# Fitting a helical minibinder to a C10-like protein

The site on this C10-like protein from Protostomia posed a problem of mixed chemistry. Its helices and loops displayed methionine, phenylalanine and other nonpolar side chains alongside acidic and basic ones. A binder had to cover oily surface while accommodating charges that are costly to remove from water.

Target sequence: MAAVLEDKEFTAEKAKVILEEILAAFNLPDNINRLDEARDNAGNDMLKHMQLVFPVATQIEIEVIQNYGFPSNGEGLIQFAQMVRTLEQNHQEIERLNAELRTYFIPPMVPPSPPQNSSG

Starting sequence of the 65-residue minibinder: SSEEEREYYRRYFEEEIRRAREYIEELERRSEENSEKSREEVKLLRLFLRELKDYFREFMEALEQ

Folding the sequences together gives this model.
């Protein structure tokens, strides 16, 4: 029997290990290059980020979590995300790691050009 | 002021969230006719939208510091 039968005991310590491995995978050179190319192509356009960056980021995450018994598709990512969301409510380190992970899926912040604040 | 800056970013992110939601809803209508794989994509995009809302909240909280 595989270790997947132990998923009823998805602990904060296990979530931390998996989140750290996902973050490490995002920092592999091949993945950095793929993400940077997708981000450059998407620019400051939310819809292009959803079309170009999001598939790359989800694929990287799925490839990691499948080693921990999650389905090797979008359902696995949804299951993992739901479990992490539950844990982060009571585990500040899980919340910090998950927040860092979100930065790989979210487009860059809006460029500035705001109202004139130089007078102050 | 910092309040004007907060309102500027609030409006910006609210517009981006609205555009993303409308895109997801359009894909959802098409996915009901296409495949189970397309439905999984819509579910993943809804997760993305939830993560975007969380990022926006954290960004606004950081501006108060």
């Amino acid at each position: 029997m595989a270790a997947v039968l132990e998923d009823k005991e998805f602990t904060a310590e296990k979530a931390k290990v998996i989140l750290e491995e996902i973050l490490a995978a995002f920092n592999l050179p091949d993945n950095i290059n793929r993400l940077d190319e997708a981000r450059d192509n998407a620019g400051n356009d939310m819809l292009k980020h959803m079309q170009l960056v999001f598939p790359v980021a989800t694929q990287i995450e799925i490839e990691v979590i499948q080693n921990y018994g999650f389905p090797s598709n979008g359902e696995g990512l949804i299951q993992f995300a739901q479990m992490v969301r539950t844990l982060e409510q009571n585990h500040q380190e899980i919340e910090r790691l998950n927040a860092e992970l979100r930065t790989y899926f979210i487009p860059p912040m809006v460029p500035p050009s705001p109202p004139q604040n130089s007078s102050g | 002021s910092s309040e004007e800056e907060r309102e500027y970013y609030r409006r910006y992110f609210e517009e981006e969230i609205r555009r993303a939601r409308e895109y997801i809803e359009e894909l959802e209508r098409r996915s009901e006719e296409n495949s189970e794989k397309s439905r999984e994509e819509v579910k993943l995009l809804r997760l993305f939208l939830r993560e975007l809302k969380d990022y926006f909240r954290e960004f606004m909280e950081a501006l108060e510091q």

All structures and binding changes described here were computed, with none measured experimentally. Each mutant was made from the parent sequence, meaning the best design up to that point, and mutations always refer to the binder.

## The nonpolar face and its surroundings

Y12L+Y23I+I24E+F48Y reduced predicted binding. In the parent sequence, binder Y23 on helix 1 lay against target L47 and Q51, binder I24 against target M50, and binder F48 on helix 2 against target M50 and F54. The mutant could not be placed reliably. Bringing a carboxylate and a hydroxyl toward nonpolar surface may have been costly, but no single mutation could be blamed.

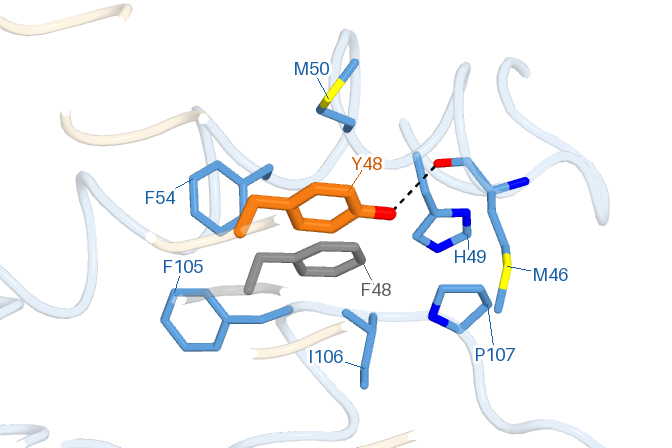
Binder F48Y, with the old side chain in gray and the new in orange, is shown among target residues in blue, including M46, M50, F54 and I106. These views use one predicted model apiece and draw its polar contacts as dashes; a bond that most other predictions lack is treated as absent in the text.

L45Q left predicted binding essentially unchanged. The helix 2 leucine had touched target M50 and F54, while glutamine stayed against M50 and hydrogen-bonded to its backbone. That bond may have offset the lost nonpolar contact.

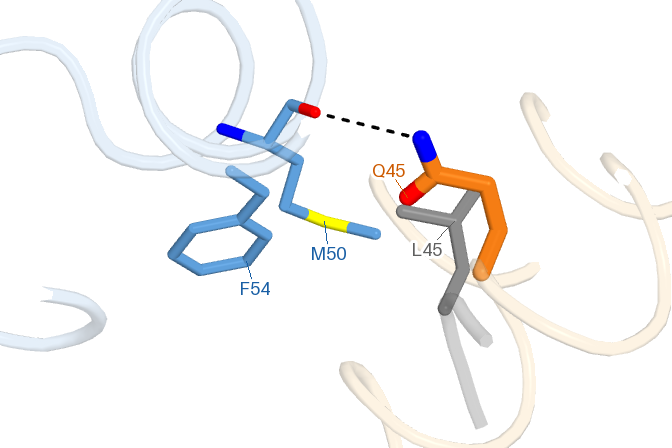
Binder L45Q is shown beside target M50 and F54.

The predicted effect of R19L+L47W+F48E+E51T was negative. These mutations removed the residues behind the salt bridges from binder R19 to target D45 and from binder E51 to target R102, and put a charge in place of the binder's F48 ring. Any of these could have mattered, as could the bulky tryptophan, but there was no dependable model of the complex to inspect.

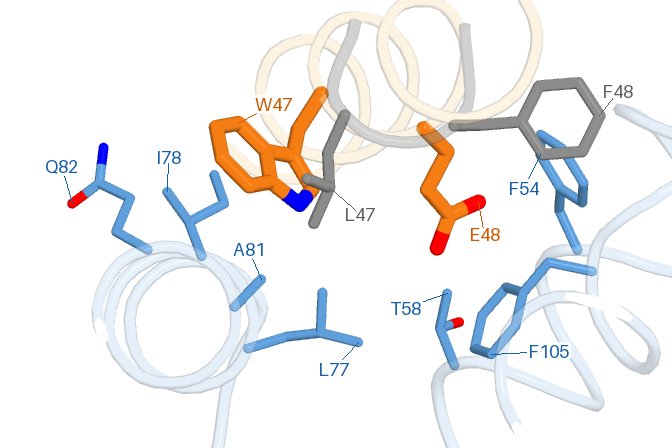
Binder F48E and L47W are shown with target residues including F54, L77, I78 and F105.

With K53A, predicted binding stayed about the same. Neither lysine nor alanine at this helix 2 position made a lasting contact with the target.

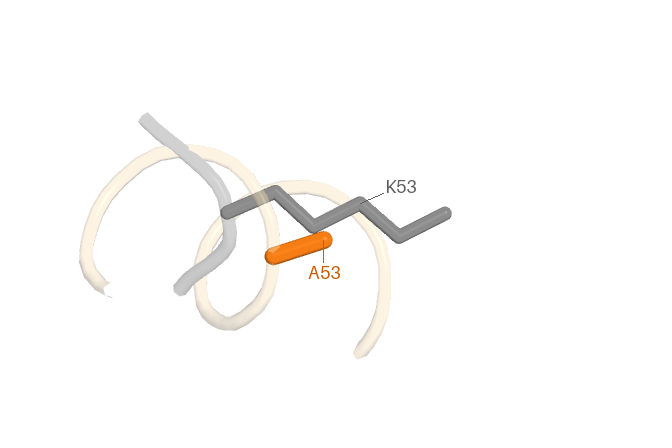
Binder K53A is shown with no target residue near enough to draw.

Y12L alone had a neutral predicted effect. The helix 1 tyrosine had only grazed target N44, and leucine found no consistent partner, so there was apparently little to lose.

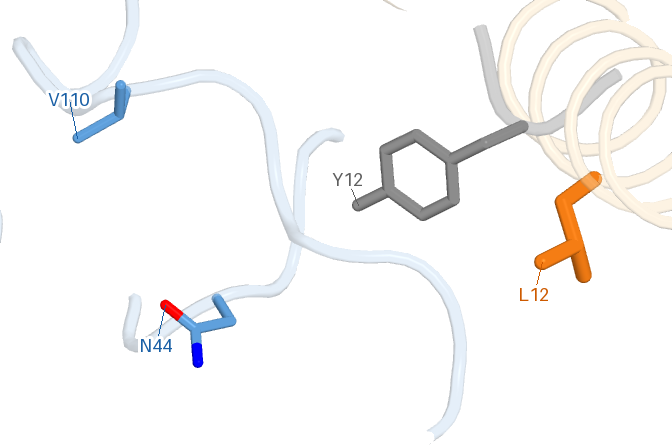
Binder Y12L is shown with target N44 and V110.

## Target R102 and the proline-rich loop

Y12K+E51I improved predicted binding. Binder K12 reached target M109, in the loop beyond the helix carrying R102. On helix 2, binder I51 gave up the salt bridge to target R102 but still rested against that residue. Lysine and arginine have long hydrocarbon stems, so both pairings could have supplied nonpolar contact, although their contributions were not separated. This mutant became the parent sequence.

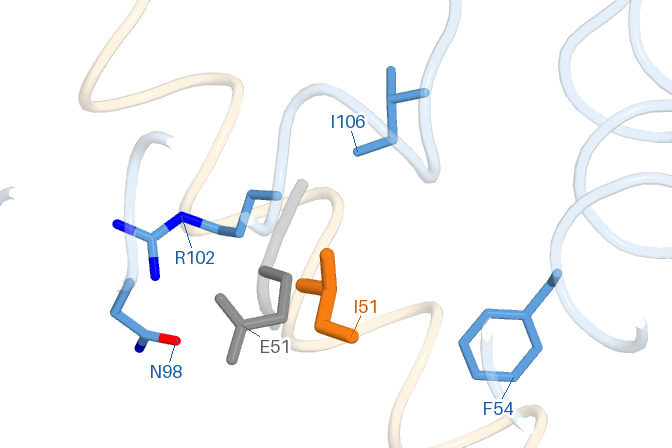
Binder E51I is shown with target F54, N98, R102 and I106.

K12Y+L52I reduced predicted binding. The restored binder tyrosine lay against target P111 and P112 instead of M109, while binder I52 kept leucine's partners, target M46 and I106. Either the loss of lysine or isoleucine's different branching could have been responsible.

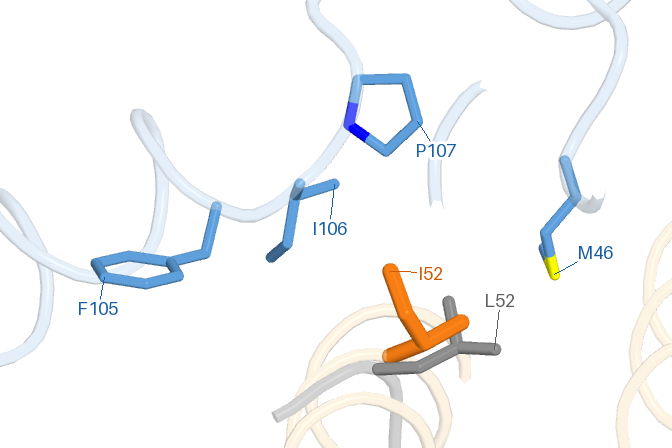
Binder L52I is shown with target M46, F105, I106 and P107.

For L52R, the predicted effect was negative. Arginine retained the contacts with target M46 and I106 and added a hydrogen bond to the backbone of target P107. Elsewhere, binder F13, R19 and Y23 lost contact with target M109, L47 and M50, respectively. Accommodating a long, charged side chain may have disturbed helix 1 by more than the new bond repaid.

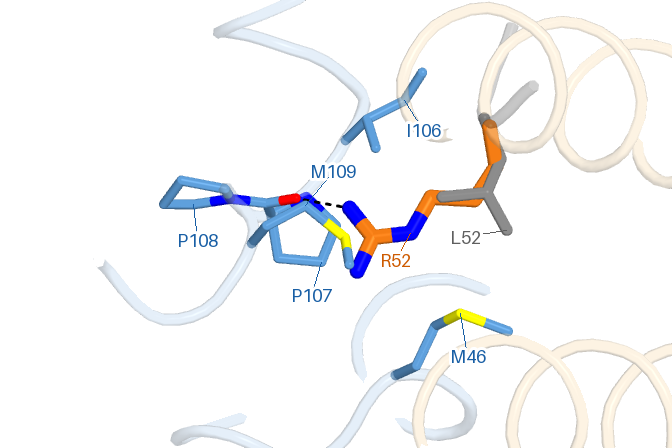
Binder L52R is shown with target residues including M46, I106 and P107.

F59I made no appreciable difference to predicted binding. Isoleucine at this helix 2 position preserved the contact with target M109 and also reached P111, suggesting that a smaller nonpolar group could stand in for the ring. The parent sequence kept F59.

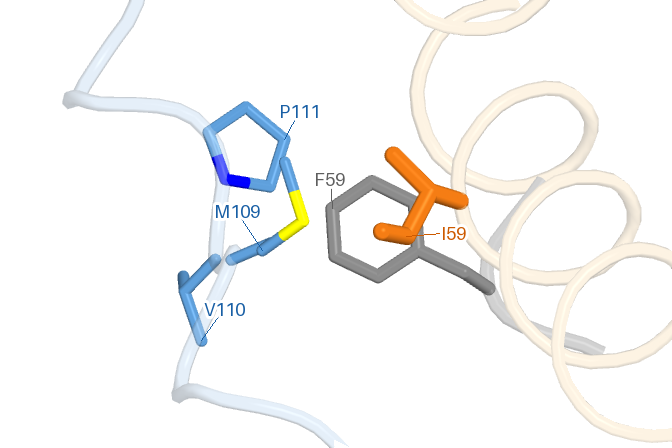
Binder F59I is shown beside target M109, V110 and P111.

## The patch around target M50 and F54

L45F+F48I greatly reduced predicted binding. Binder F48 had spanned target M46, M50, F54 and I106, whereas isoleucine reached only F54, and the binder shifted on the target. Binder F45 touched target M50, as leucine had. A ring one helical turn away apparently could not replace the one removed.

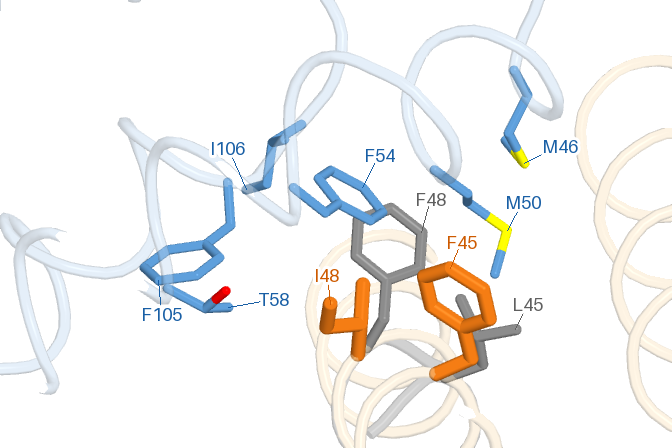
Binder F48I and L45F are shown with target residues including M46, M50, F54 and I106.

Predicted binding was reduced by F48M. Methionine met target H49, M50 and F54 but no longer reached M46 or I106. Because this mutation stood alone, it suggested that hydrophobicity was insufficient at binder position 48, and that phenylalanine's broad, rigid shape helped it span the patch.

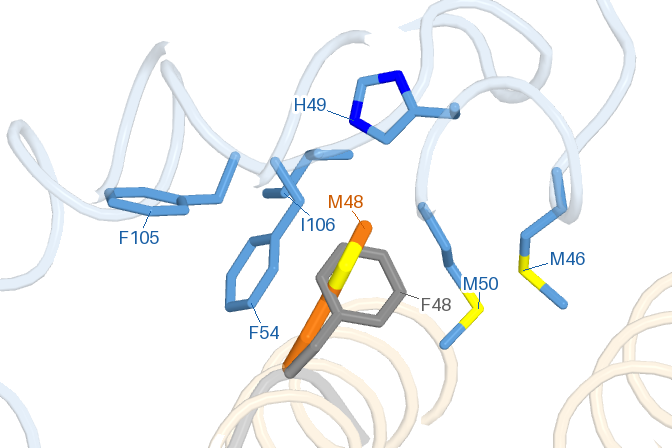
Binder F48M is shown with target residues including H49, M50, F54 and I106.

## The flanking loops and charged rim

Y9S had a negative predicted effect. The helix 1 tyrosine had rested on target M109 and P111, while serine made no persistent contact. Aromatic rings fit well against methionine and proline, and serine was probably too short to reach them.

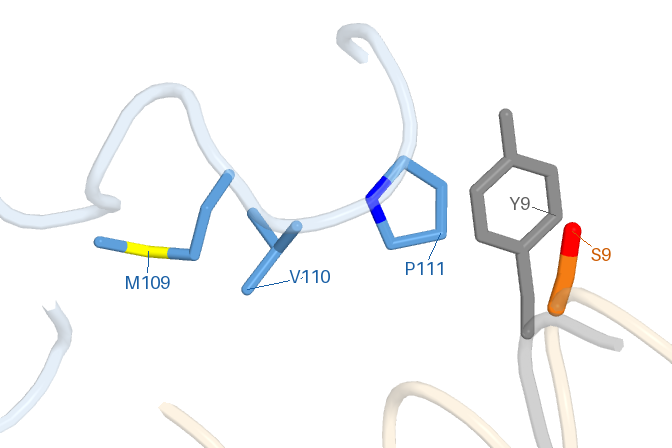
Binder Y9S is shown with target M109, V110 and P111.

F13Y+I24F+E40N+F48I sharply reduced predicted binding. In the parent sequence, binder F13 touched target M109, binder I24 touched target M50, and binder E40 hydrogen-bonded to the backbone of target G74. The mutant's placement was too uncertain to assign new contacts. Losing binder F48 fitted the earlier pattern, though the other mutations may have contributed.

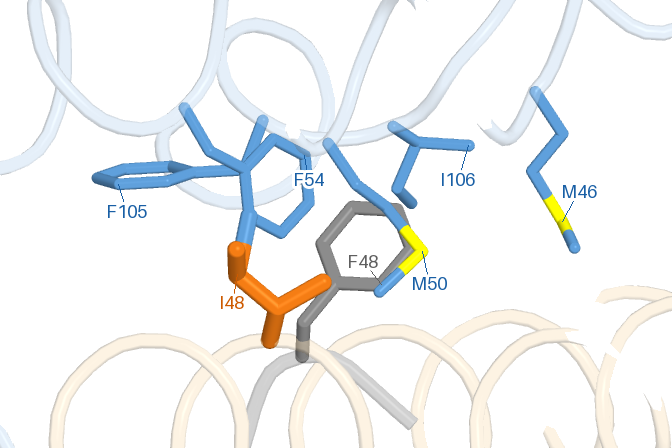
Binder F48I is shown with target M46, M50, F54, F105 and I106.

With E58R, predicted binding was reduced. The helix 2 glutamate had formed a salt bridge with target R102 while sitting near the like-charged target E95. Arginine reversed this arrangement, pairing with E95 and lying close to R102. The binder also shifted, and its F13 and F59 left target M109. The cost may have come from that rearrangement and repulsion by R102 more than from the missing glutamate.

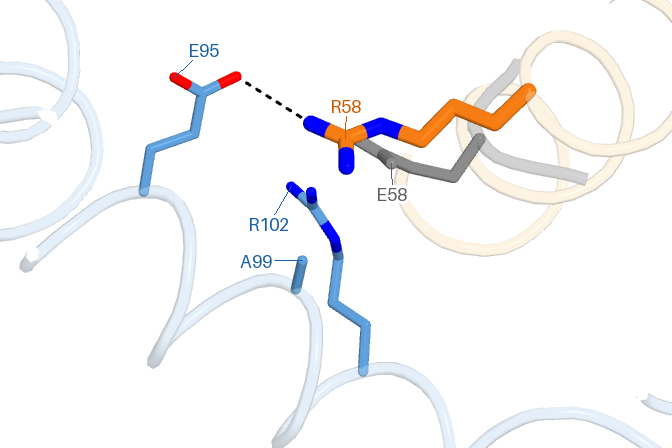
Binder E58R is shown with target E95, A99 and R102.

The predicted effect of F13L+R19Y+L45I+D54N was strongly negative. Binder R19 had paired with target D45, and binder D54 with target R85 and R102. Both binder charges were removed, while the side chains facing target M109 and M50 were reshaped. Losing salt bridges on different sides of the site was a plausible cause, but no trustworthy structure emerged to support it.

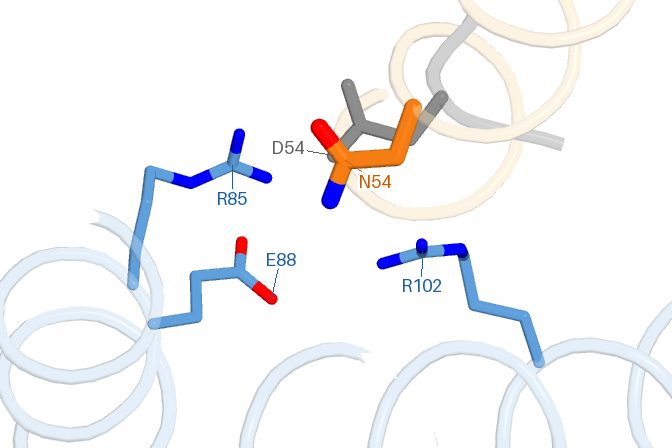
Binder D54N is shown with target R85, E88 and R102, with the mutant laid onto the earlier design's pose.

## The contact face of binder helix 1

With A20L, predicted binding was improved. Alanine had touched only target M50, whereas leucine extended across target M46, L47 and M50, probably filling spare room over this nonpolar surface. Binder I51 also gained contact with target F54 and F105. A20L joined Y12K+E51I in the parent sequence.

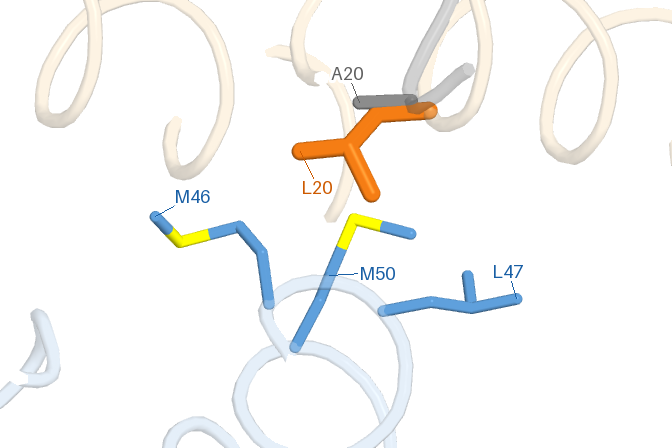
Binder A20L is shown with target M46, L47 and M50.

K12L greatly reduced predicted binding. Leucine did not maintain lysine's contact with target M109, and the salt bridge from binder D54 to target R102 also disappeared. Since leucine had earlier been no worse than tyrosine here, the result suggested a particular benefit from lysine, perhaps its reach or charge. The contacts did not fully explain so large a drop.

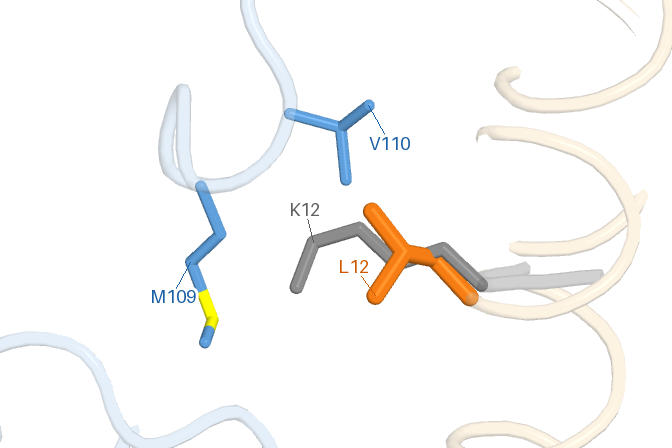
Binder K12L is shown with target M109 and V110.

## The edge near target G74 and E75

E15R+K43R+L52A+E58G left predicted binding about unchanged. Binder position 15 had no regular partner before or after, and binder R43 kept lysine's salt bridge to target E75 and contact with I78. Binder A52 only brushed target M46 and I106, while binder G58 lost the salt bridge to target R102. Those losses were either inexpensive or balanced by the other mutations, and the parent sequence was retained.

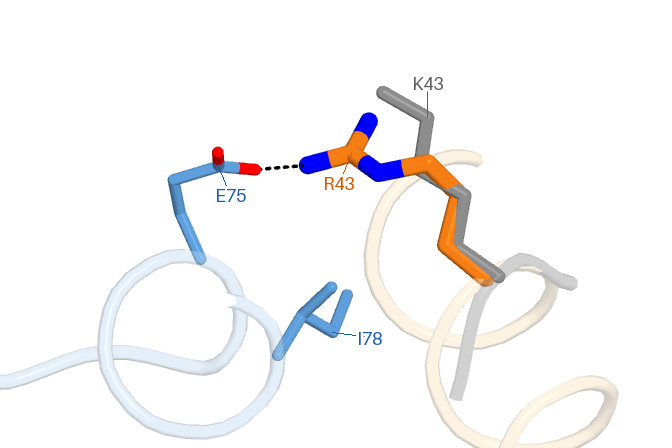
Binder K43R is shown beside target E75 and I78.

E15R+E40L+K43R+E61K had a positive predicted effect. On helix 2, binder L40 gave up glutamate's hydrogen bond to the backbone of target G74 and lay against both G74 and E75. Binder R43 maintained the salt bridge to target E75, while binder positions 15 and 61 still made no sustained contact. Removing a negative charge near target E75 may have helped, as may the binder's more positive overall charge, but no mutation was isolated. All four were carried forward.

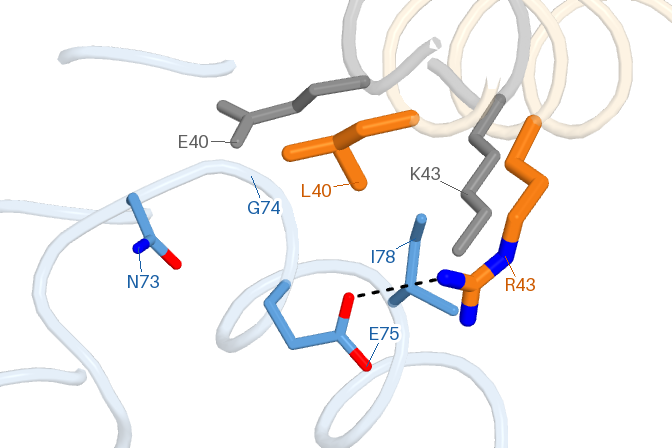
Binder E40L and K43R are shown with target N73, G74, E75 and I78.

## The whole interface

The best design carried Y12K+E15R+A20L+E40L+K43R+E51I+E61K. Its predicted binding was greatly improved over the start, and its interface was modelled with confidence.

Final sequence: SSEEEREYYRRKFEREIRRLREYIEELERRSEENSEKSRLEVRLLRLFLRILKDYFREFMKALEQ

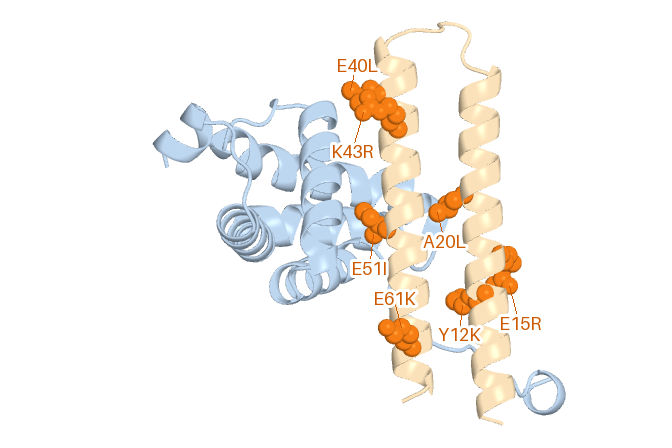
The final complex is shown with the target in pale blue, the binder in pale orange and the side chains that differ from the start as orange spheres.

The predictions favored close nonpolar coverage of target M46, L47, M50, F54 and I106. On the binder, the clearest preferences there were phenylalanine at 48, where every mutant with a replacement fared worse, and leucine over alanine at 20. Toward the target's proline-rich loop, they favored binder tyrosine at 9 and lysine at 12, although K12 had no steady contact in the final model.

Around this center, the favored design combined nonpolar binder L40 and I51 with complementary charges: binder R19 against target D45, binder R43 against target E75, binder D54 against target R85 and R102, and binder E58 against target R102. Support for most of these came from combined mutations and was less direct. Binder positions 45, 53 and 59 each tolerated a single substitution.

The predictions argued against replacing binder F48, shortening Y9 to serine, exchanging K12 for leucine, or placing arginine at binder position 52 or 58. A new hydrogen bond or salt bridge was not enough to improve predicted binding when nonpolar contacts were lost elsewhere.